Scientist: We start with an antibody Fv against a bacterial large polyvalent protein associated domain-containing protein, possibly just one domain of it.

Target: MTDQILSGIVCSVQLDDETKENSLVADFREGWSTVYIVKECENYYEFVNDQFPTCETQLNVTGDGPTPQKHATEDLQLMAEIMIHFMQTGMVYPDCTWEHTIH

Starting design: VH: EVQLVQSGAEVKKPGESLKISCRGSGYSSTYYFIGWVRQMPGKGLEWMGIINISTGRARYSPSFQGQVTISADKSINTAYLQWSSLKASDTAMYYCARVSFSFAELSLAFDYWGQGTLVTVSS VL: DIQMTQSPSSLSASVGDRVTITCRASQSILYFLNWYQQKPGKTPKLLIYAASSLQSGVPSRFSGSGSGTDFTLTISSLQPEDFATYYCQQFVSFTSISFGQGTKVEIK

Structure prediction before any mutation:
Amino acid sequence: MTDQILSGIVCSVQLDDETKENSLVADFREGWSTVYIVKECENYYEFVNDQFPTCETQLNVTGDGPTPQKHATEDLQLMAEIMIHFMQTGMVYPDCTWEHTIH
Amino acid sequence: EVQLVQSGAEVKKPGESLKISCRGSGYSSTYYFIGWVRQMPGKGLEWMGIINISTGRARYSPSFQGQVTISADKSINTAYLQWSSLKASDTAMYYCARVSFSFAELSLAFDYWGQGTLVTVSS
Amino acid sequence: DIQMTQSPSSLSASVGDRVTITCRASQSILYFLNWYQQKPGKTPKLLIYAASSLQSGVPSRFSGSGSGTDFTLTISSLQPEDFATYYCQQFVSFTSISFGQGTKVEIK
Repeated sequence: MTDQILSGIVCSVQLDDETKENSLVADFREGWSTVYIVKECENYYEFVNDQFPTCETQLNVTGDGPTPQKHATEDLQLMAEIMIHFMQTGMVYPDCTWEHTIH
Repeated sequence: EVQLVQSGAEVKKPGESLKISCRGSGYSSTYYFIGWVRQMPGKGLEWMGIINISTGRARYSPSFQGQVTISADKSINTAYLQWSSLKASDTAMYYCARVSFSFAELSLAFDYWGQGTLVTVSS
Repeated sequence: DIQMTQSPSSLSASVGDRVTITCRASQSILYFLNWYQQKPGKTPKLLIYAASSLQSGVPSRFSGSGSGTDFTLTISSLQPEDFATYYCQQFVSFTSISFGQGTKVEIK
């Protein structure tokens, strides 16, 4: 189960709701995870790590470019809570911090 | 090797308090939750609650809300199940189990179980 | 609350028999169903997760099927070590977890 992440078998997951207006994108690499949620096509919510909220150390989490450490976590239990909450409700997980932007 | 080791059997009287433990080894506690399951003599399995070891946040079955306390000490990868005042009806086997989330299947399961703690409450 | 109902409550079978146990949920649980084996005096063991996925180290004679409300555990050729009680369990979320009442498989 969690060893799918640690072994590198699972490195990216995308969840869409039935309307396709709401999406969750999670990436996993080298012990780090990141996640963002899109709401109503244009509202972007990027995870913020409360332990390192201003840390700009660059990590390779997505394979697609650098990720600041403030947007990454080593906590797979939190990732599971975020993803299950989105699966059940279509909403951001309220018990962690998100940076909201509009595109 | 993944192991969940529970504290030993208990013989108690009604009204006494009790705290039993479940210590995990062979895996990182930051990756897994712990659930507690009751099995009364000759009966089936009943889910009691679940705890995030990293945050200490517990969630309870409605049948057990207010009846027990679930807590954790993440520094030793240990979860606890606690009664403030035992009843004879608390006589049962109590299992802890590791909760794993499959990121590929997007599903939850109890993938490893402790050996159980027998609690006997009698006058 | 989601109620899980197993059928039958018990059965008797011989070594080599094909055994089928069913589990019904009171509402749709999609594929969020697990199967556990518990031998007398022993701890439960995960057999199947996500309705049909075989847990590592579990013999291939065990299989699971179904989705929605109706699920089946099948043992294709019963072995002496398979005499046990089997439980289905929904695990939809961290706050939605319940077990079926169990199915006891006994030697005929």

How does the antibody sit?

Colleague: Every structure and outcome here is a computed prediction, with nothing measured. Numbering runs sequentially along each chain, and VH or VL marks the antibody's residues.

CDR-H3 lays VH Phe101, Phe103, Leu106 and Leu108 across a hydrophobic surface that includes the target's helical Ala80, Met83, Ile84 and Met87, plus its strand residues Leu15 and Phe28. VL Phe94 rests against the same helix. CDR-H1 and CDR-H2 supply hydrogen bonds to target Gln77 and Glu81, while VH Arg57 and Arg59 form salt bridges with target Asp95 and Glu81, respectively. Both chains also touch the target's N-terminus.

Scientist: What happens with VH Asn52→His + VH Leu106→Lys?

Colleague: Predicted affinity falls sharply. In the baseline, VH Asn52 in CDR-H2 hydrogen-bonds to target Glu81, and VH Leu106 nestles against target Leu15 and Met87. The mutant cannot be placed reliably. Burying lysine's charge among those hydrophobic residues could be costly, but the histidine may also contribute.

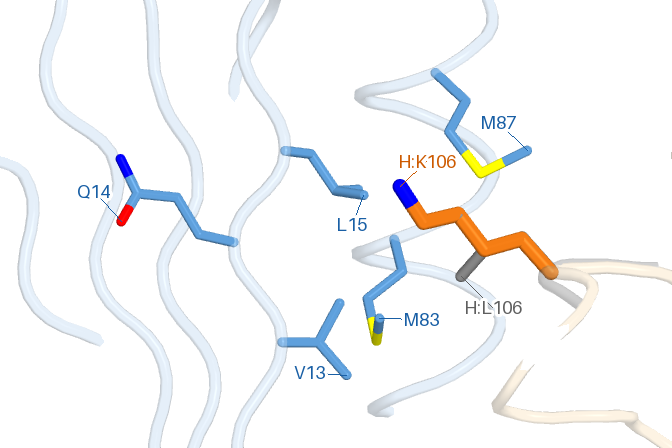
VH Leu106→Lys is overlaid on the baseline pose, with the old side chain gray, the new one orange, and target residues including Leu15 and Met87 blue. Dashes in these pictures mark polar contacts in a single prediction; only those that persist from model to model count as bonds in the text.

Scientist: And VH Leu108→Gln + VL Val92→Thr?

Colleague: That mutant ranks far lower. VH Leu108 lies against target Ile84, whereas VL Val92 in CDR-L3 only grazes target Gln88. Both swaps add polarity, and the new arrangement is uncertain. Losing a hydrophobic partner for target Ile84 is a plausible cause, though the pair leaves that unresolved.

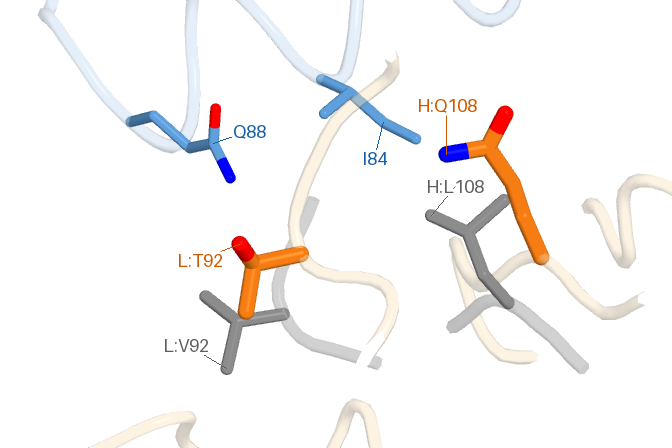
VH Leu108→Gln + VL Val92→Thr appear beside target Ile84 and Gln88.

Scientist: How about VH Ile53→Leu + VL Val92→His?

Colleague: The predicted effect is negative. VH Ile53 in CDR-H2 just brushes target Gln77, much as VL Val92 does target Gln88. Such marginal contacts don't explain the drop, and there is no dependable model of the new ones.

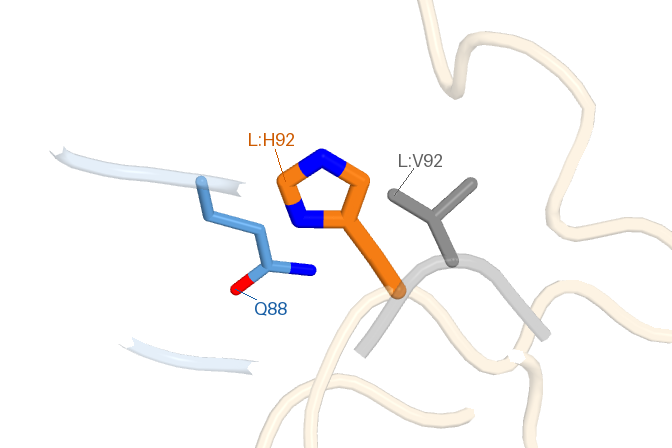
VL Val92→His is shown with target Gln88.

Scientist: What does VL Phe94→Leu do by itself?

Colleague: Predicted affinity falls a long way. This CDR-L3 ring covers target Ala80, Glu81 and Ile84. Leucine is still hydrophobic, so the ring's size and flat face probably matter on this stretch of helix, although the mutant's placement is uncertain.

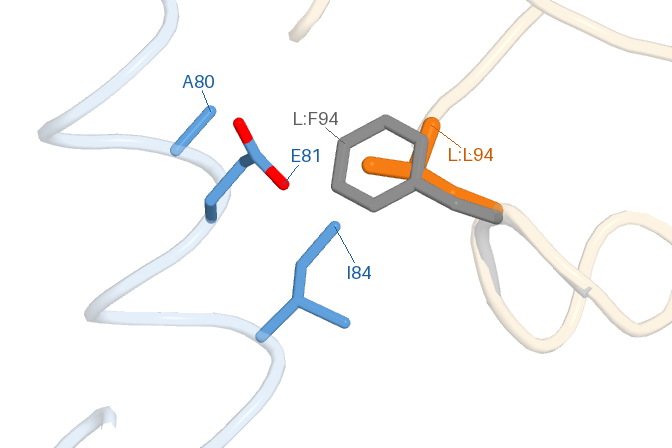
VL Phe94→Leu is superimposed on the baseline pose near target Ala80, Glu81 and Ile84.

Scientist: In CDR-H2, what about VH Ser54→Thr + VH Arg57→Trp?

Colleague: It ranks lower. VH Ser54 hydrogen-bonds to target Gln77, while VH Arg57 bonds to target Tyr93 and pairs with target Asp95. Tryptophan cannot make that salt bridge, and threonine's extra methyl might disturb the hydrogen bond. Without a trustworthy mutant structure, either explanation remains open.

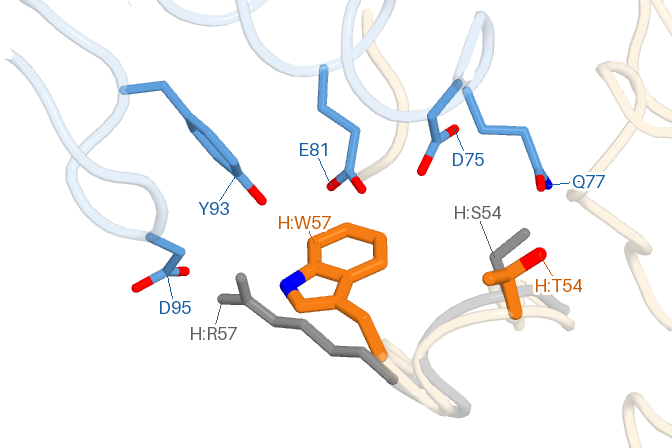
VH Ser54→Thr + VH Arg57→Trp are overlaid on the baseline pose by target Gln77, Tyr93 and Asp95.

Scientist: How does VH Tyr32→His + VL Val92→Leu fare?

Colleague: The predicted effect is strongly negative. VH Tyr32 in CDR-H1 touches target Thr2 and bonds through its backbone to target Gln77. The smaller histidine might support that loop less well, or leucine might fit poorly near target Gln88. No convincing binding geometry emerges to distinguish these possibilities.

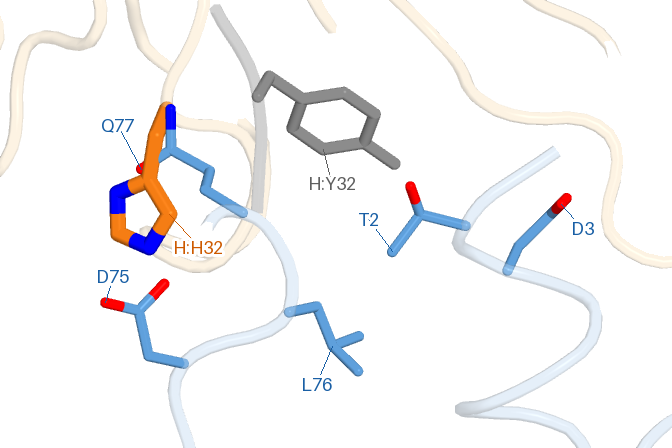
VH Tyr32→His is placed on the baseline pose near target Thr2, Asp3 and Gln77.

Scientist: And next door, VH Tyr31→Arg?

Colleague: Predicted affinity is essentially unchanged. Tyrosine touches target Thr2, Leu6 and Leu76, and arginine keeps only the last. Hydrogen bonds from VH Ser102, Phe103 and Ala104 to target Gln4 also disappear, suggesting that these particular N-terminal contacts are dispensable. The starting design remains the baseline.

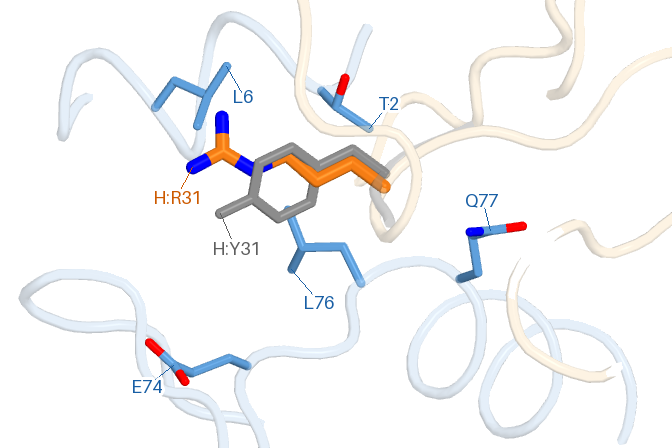
VH Tyr31→Arg appears with target Thr2, Leu6 and Leu76.

Scientist: What comes of VH Leu106→Ile?

Colleague: Predicted affinity rises, and this becomes the baseline. Isoleucine retains the contacts with target Leu15 and Met87. Elsewhere, VH Phe101 reaches target Met83, and VH Tyr32 and Ser100 gain hydrogen bonds to target Asp3 and Thr2, respectively. Branching closer to the backbone may settle CDR-H3 differently while preserving the hydrophobic match.

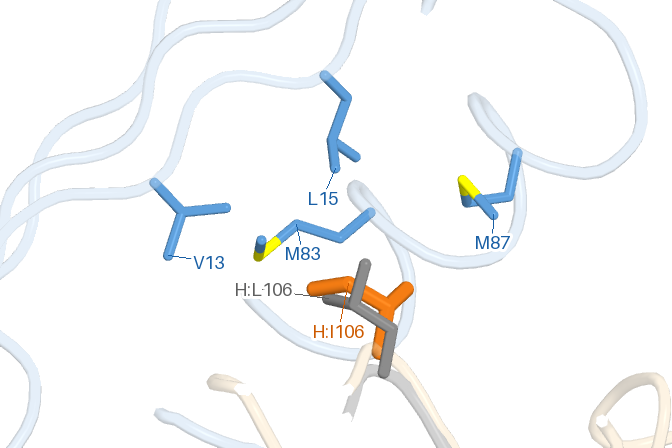
VH Leu106→Ile is shown among target Val13, Leu15, Met83 and Met87.

Scientist: What about VH Phe33→Gly in CDR-H1?

Colleague: It ranks far below the baseline. The ring lies against target Gln77 and Glu81, and the mutant has no reliable placement. Removing the whole side chain may leave a gap or loosen the loop in this sequence context.

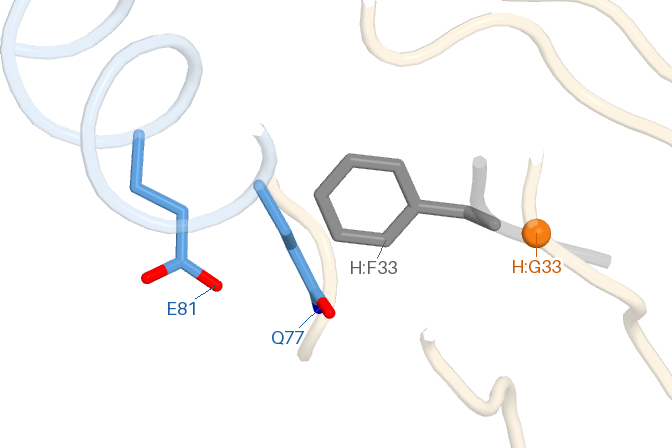
VH Phe33→Gly is drawn beside target Gln77 and Glu81.

Scientist: And the framework swap VL Tyr49→Leu?

Colleague: Predicted affinity falls steeply. Tyrosine rests against target Met1, whereas leucine finds no lasting contact. VH Ser29 and Tyr32 also lose backbone hydrogen bonds to target Gln77, and VH Phe33 loses touch with target Glu81. The tyrosine may therefore help orient the wider interface.

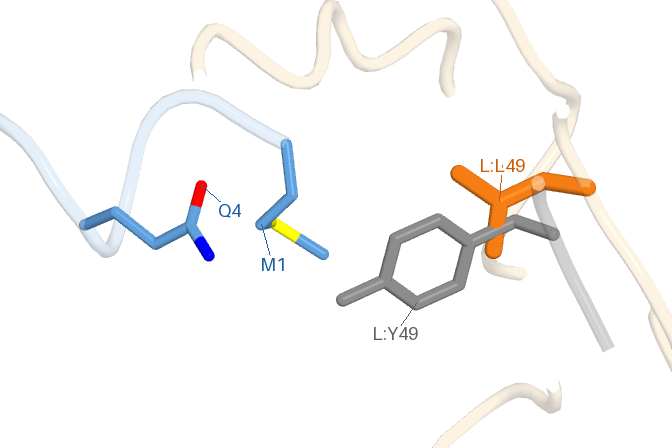
VL Tyr49→Leu appears with target Met1 and Gln4.

Scientist: How does VH Ser29→Phe + VH Phe33→Gly compare?

Colleague: It ranks higher, and both swaps enter the baseline. VH Phe29 has no stable target contact, giving up serine's backbone bond to target Gln77, which VH Gly33 only skims. VH Tyr31 now touches target Gly31 and Glu74, hydrogen-bonding to the latter. Meanwhile, VH Arg57 loses target Tyr93 and Asp95, and VH Ser102 loses its bond to target Gln4.

The glycine alone ranks far lower on the same background, so VH Phe29 makes the difference in its presence, perhaps by reshaping CDR-H1. Whether it would help alone is unknown.

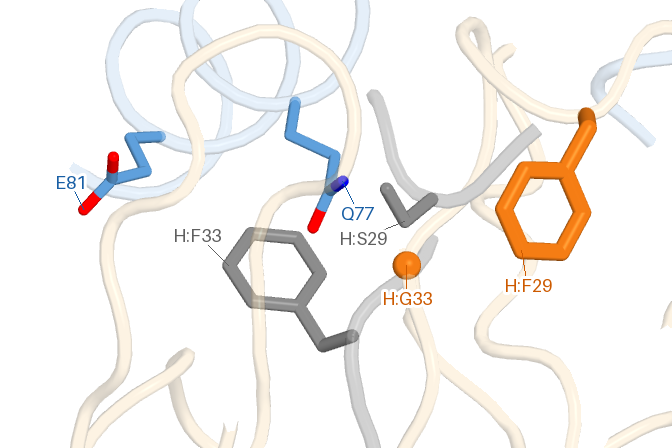
VH Ser29→Phe + VH Phe33→Gly are shown with target Gln77 and Glu81.

Scientist: What does VH Asn52→His do alone on this baseline?

Colleague: Its predicted effect is heavily negative. Here the asparagine hydrogen-bonds to target Asp75 and Gln77. Histidine still touches target Gln77 but trades those bonds for one to target Glu81, and VH Tyr31 loses target Gly31 and Glu74. The ring may be too bulky for this polar junction.

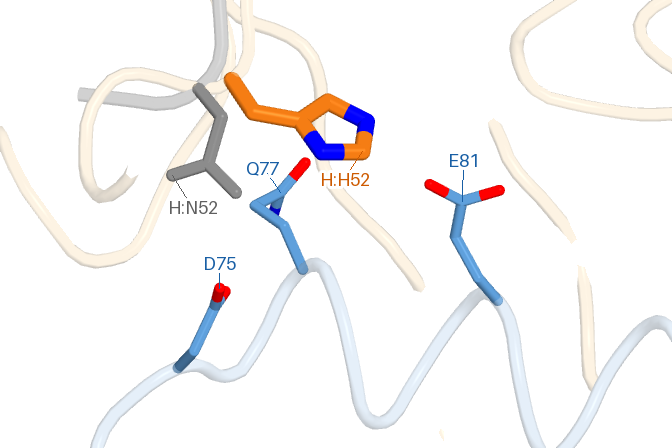
VH Asn52→His sits among target Asp75, Gln77 and Glu81.

Scientist: And VH Phe101→Val + VL Phe94→Val?

Colleague: Predicted affinity falls. VH Val101 keeps the backbone bonds to target Thr2 and contact with target Ala80, but cannot reach the target's Met83 or Ile84. VL Val94 retains target Glu81 while losing target Gln77 and Ala80. Polar contacts shift too, including new salt bridges to target Asp95, but apparently these cannot offset the reduced coverage of the helix. Each swap's share is unclear.

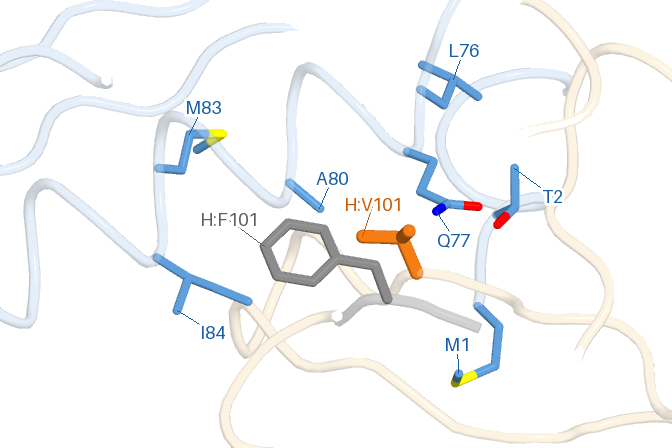
VH Phe101→Val is drawn with target Thr2, Ala80, Met83 and Ile84.

Scientist: What happens with VH Thr55→Asn + VH Val99→Asn?

Colleague: The predicted effect is positive, so both carry forward. In CDR-H2, VH Asn55 turns threonine's glancing contact with target Asp75 into a hydrogen bond. In CDR-H3, VH Asn99 bonds to target Gln77, where valine had no consistent partner. VH Arg57 regains target Asp95 and VL Tyr31 meets target Met87, although VH Tyr32 and Asn52 lose their bonds to target Gln77. Small amides seem suited to this polar patch, but neither swap can take sole credit.

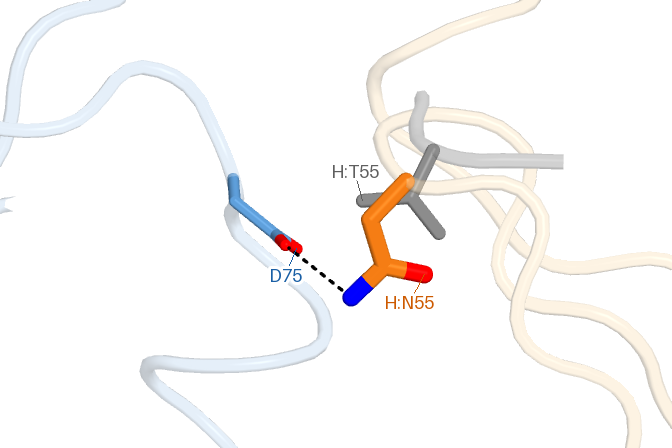
VH Thr55→Asn appears next to target Asp75.

Scientist: How about VH Asn52→Ser + VH Ala104→Ile?

Colleague: It ranks about level, leaving the baseline in place. Serine hydrogen-bonds to target Gln77 in place of asparagine's bond to target Asp75, which VH Ser54 picks up. In CDR-H3, isoleucine reaches target Gln4 and Val10, whereas alanine made no regular contact. VH Tyr31 loses target Gly31 and Glu74, however, so gains and losses may cancel.

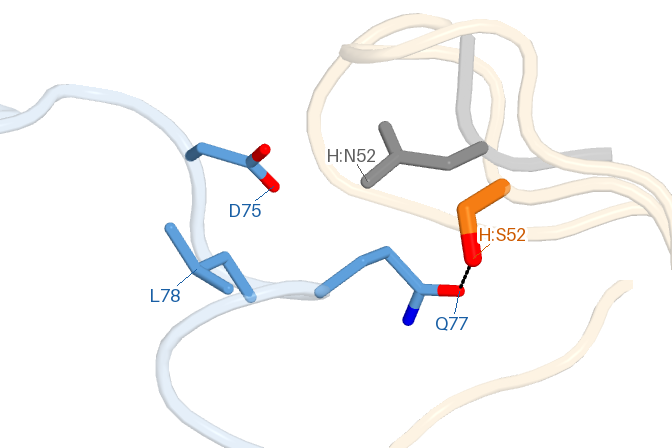
VH Asn52→Ser is shown near target Asp75, Gln77 and Leu78.

Scientist: And VL Phe32→Trp in CDR-L1?

Colleague: Predicted affinity holds about steady, and the swap is not kept. Tryptophan preserves the contact with target Gln88 and adds target Met87. This site seems to accept either ring without rewarding the extra surface.

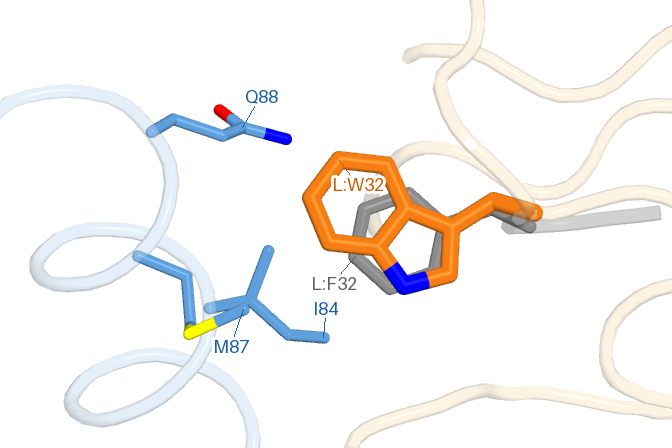
VL Phe32→Trp appears alongside target Ile84, Met87 and Gln88.

Scientist: What about VH Phe103→Trp + VH Leu108→Phe?

Colleague: The predicted effect is roughly neutral, so the baseline stands. VH Trp103 keeps target Phe28 and Leu76 and adds the target's Ile5, Met79, Ala80 and Met83. VH Phe108 keeps target Ile84 and adds target Ala80 and Glu81. VL Phe32 gains target Ile84, while VL Phe94 loses target Ala80. The contacts don't explain why broader packing brings no advantage.

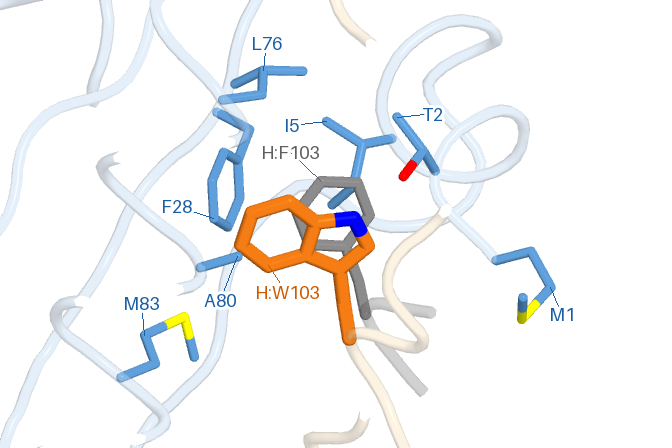
VH Phe103→Trp is drawn among target Ile5, Phe28, Leu76 and Met83.

Scientist: Which design comes out best overall?

Colleague: The one carrying VH Ser29→Phe + VH Phe33→Gly + VH Thr55→Asn + VH Val99→Asn + VH Leu106→Ile, with VL unchanged. It ranks far higher than the start, and its interface is modelled with confidence.

Final design: VH: EVQLVQSGAEVKKPGESLKISCRGSGYSFTYYGIGWVRQMPGKGLEWMGIINISNGRARYSPSFQGQVTISADKSINTAYLQWSSLKASDTAMYYCARNSFSFAEISLAFDYWGQGTLVTVSS VL: DIQMTQSPSSLSASVGDRVTITCRASQSILYFLNWYQQKPGKTPKLLIYAASSLQSGVPSRFSGSGSGTDFTLTISSLQPEDFATYYCQQFVSFTSISFGQGTKVEIK

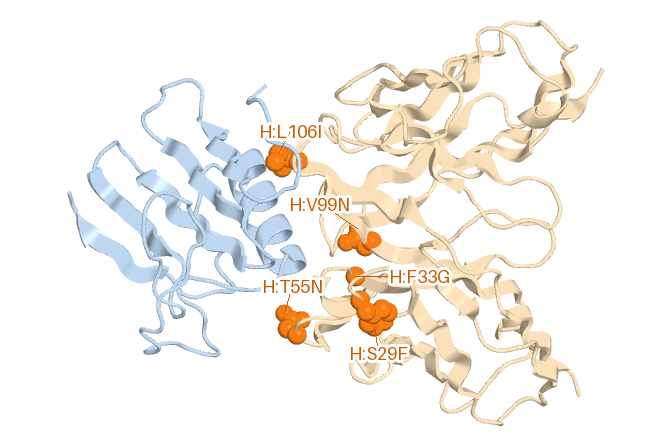
The whole final complex shows the target in pale blue, the binder in pale orange, and side chains changed from the start as orange spheres.

Scientist: So what does this target want from a binder?

Colleague: The predictions favor hydrophobic cover for its helix and neighboring strands. VH Phe101 covers target Ala80, Met83 and Ile84, VH Phe103 meets target Phe28 and Leu76, and VH Leu108 adjoins target Ile84. Single swaps support isoleucine at VH 106, by target Leu15 and Met87, and aromatic rings at VL 94 and VL 49.

Around target Asp75 and Gln77, they favor compact hydrogen-bonding side chains, such as asparagines at VH 52, 55 and 99. VH Arg57 and Arg59 complement target Asp95 and Glu81. VH Phe29 and Gly33 belong together, with VH Tyr31 reaching target Glu74.

The predictions argue against histidine at VH 52, leucine at VL 49 or VL 94, and VH Gly33 without its partner. Charged or polar residues at VH 106 and 108 also look unfavorable, though that evidence comes from paired swaps. Larger rings at VL 32, or at VH 103 and 108 together, add contacts without raising predicted affinity.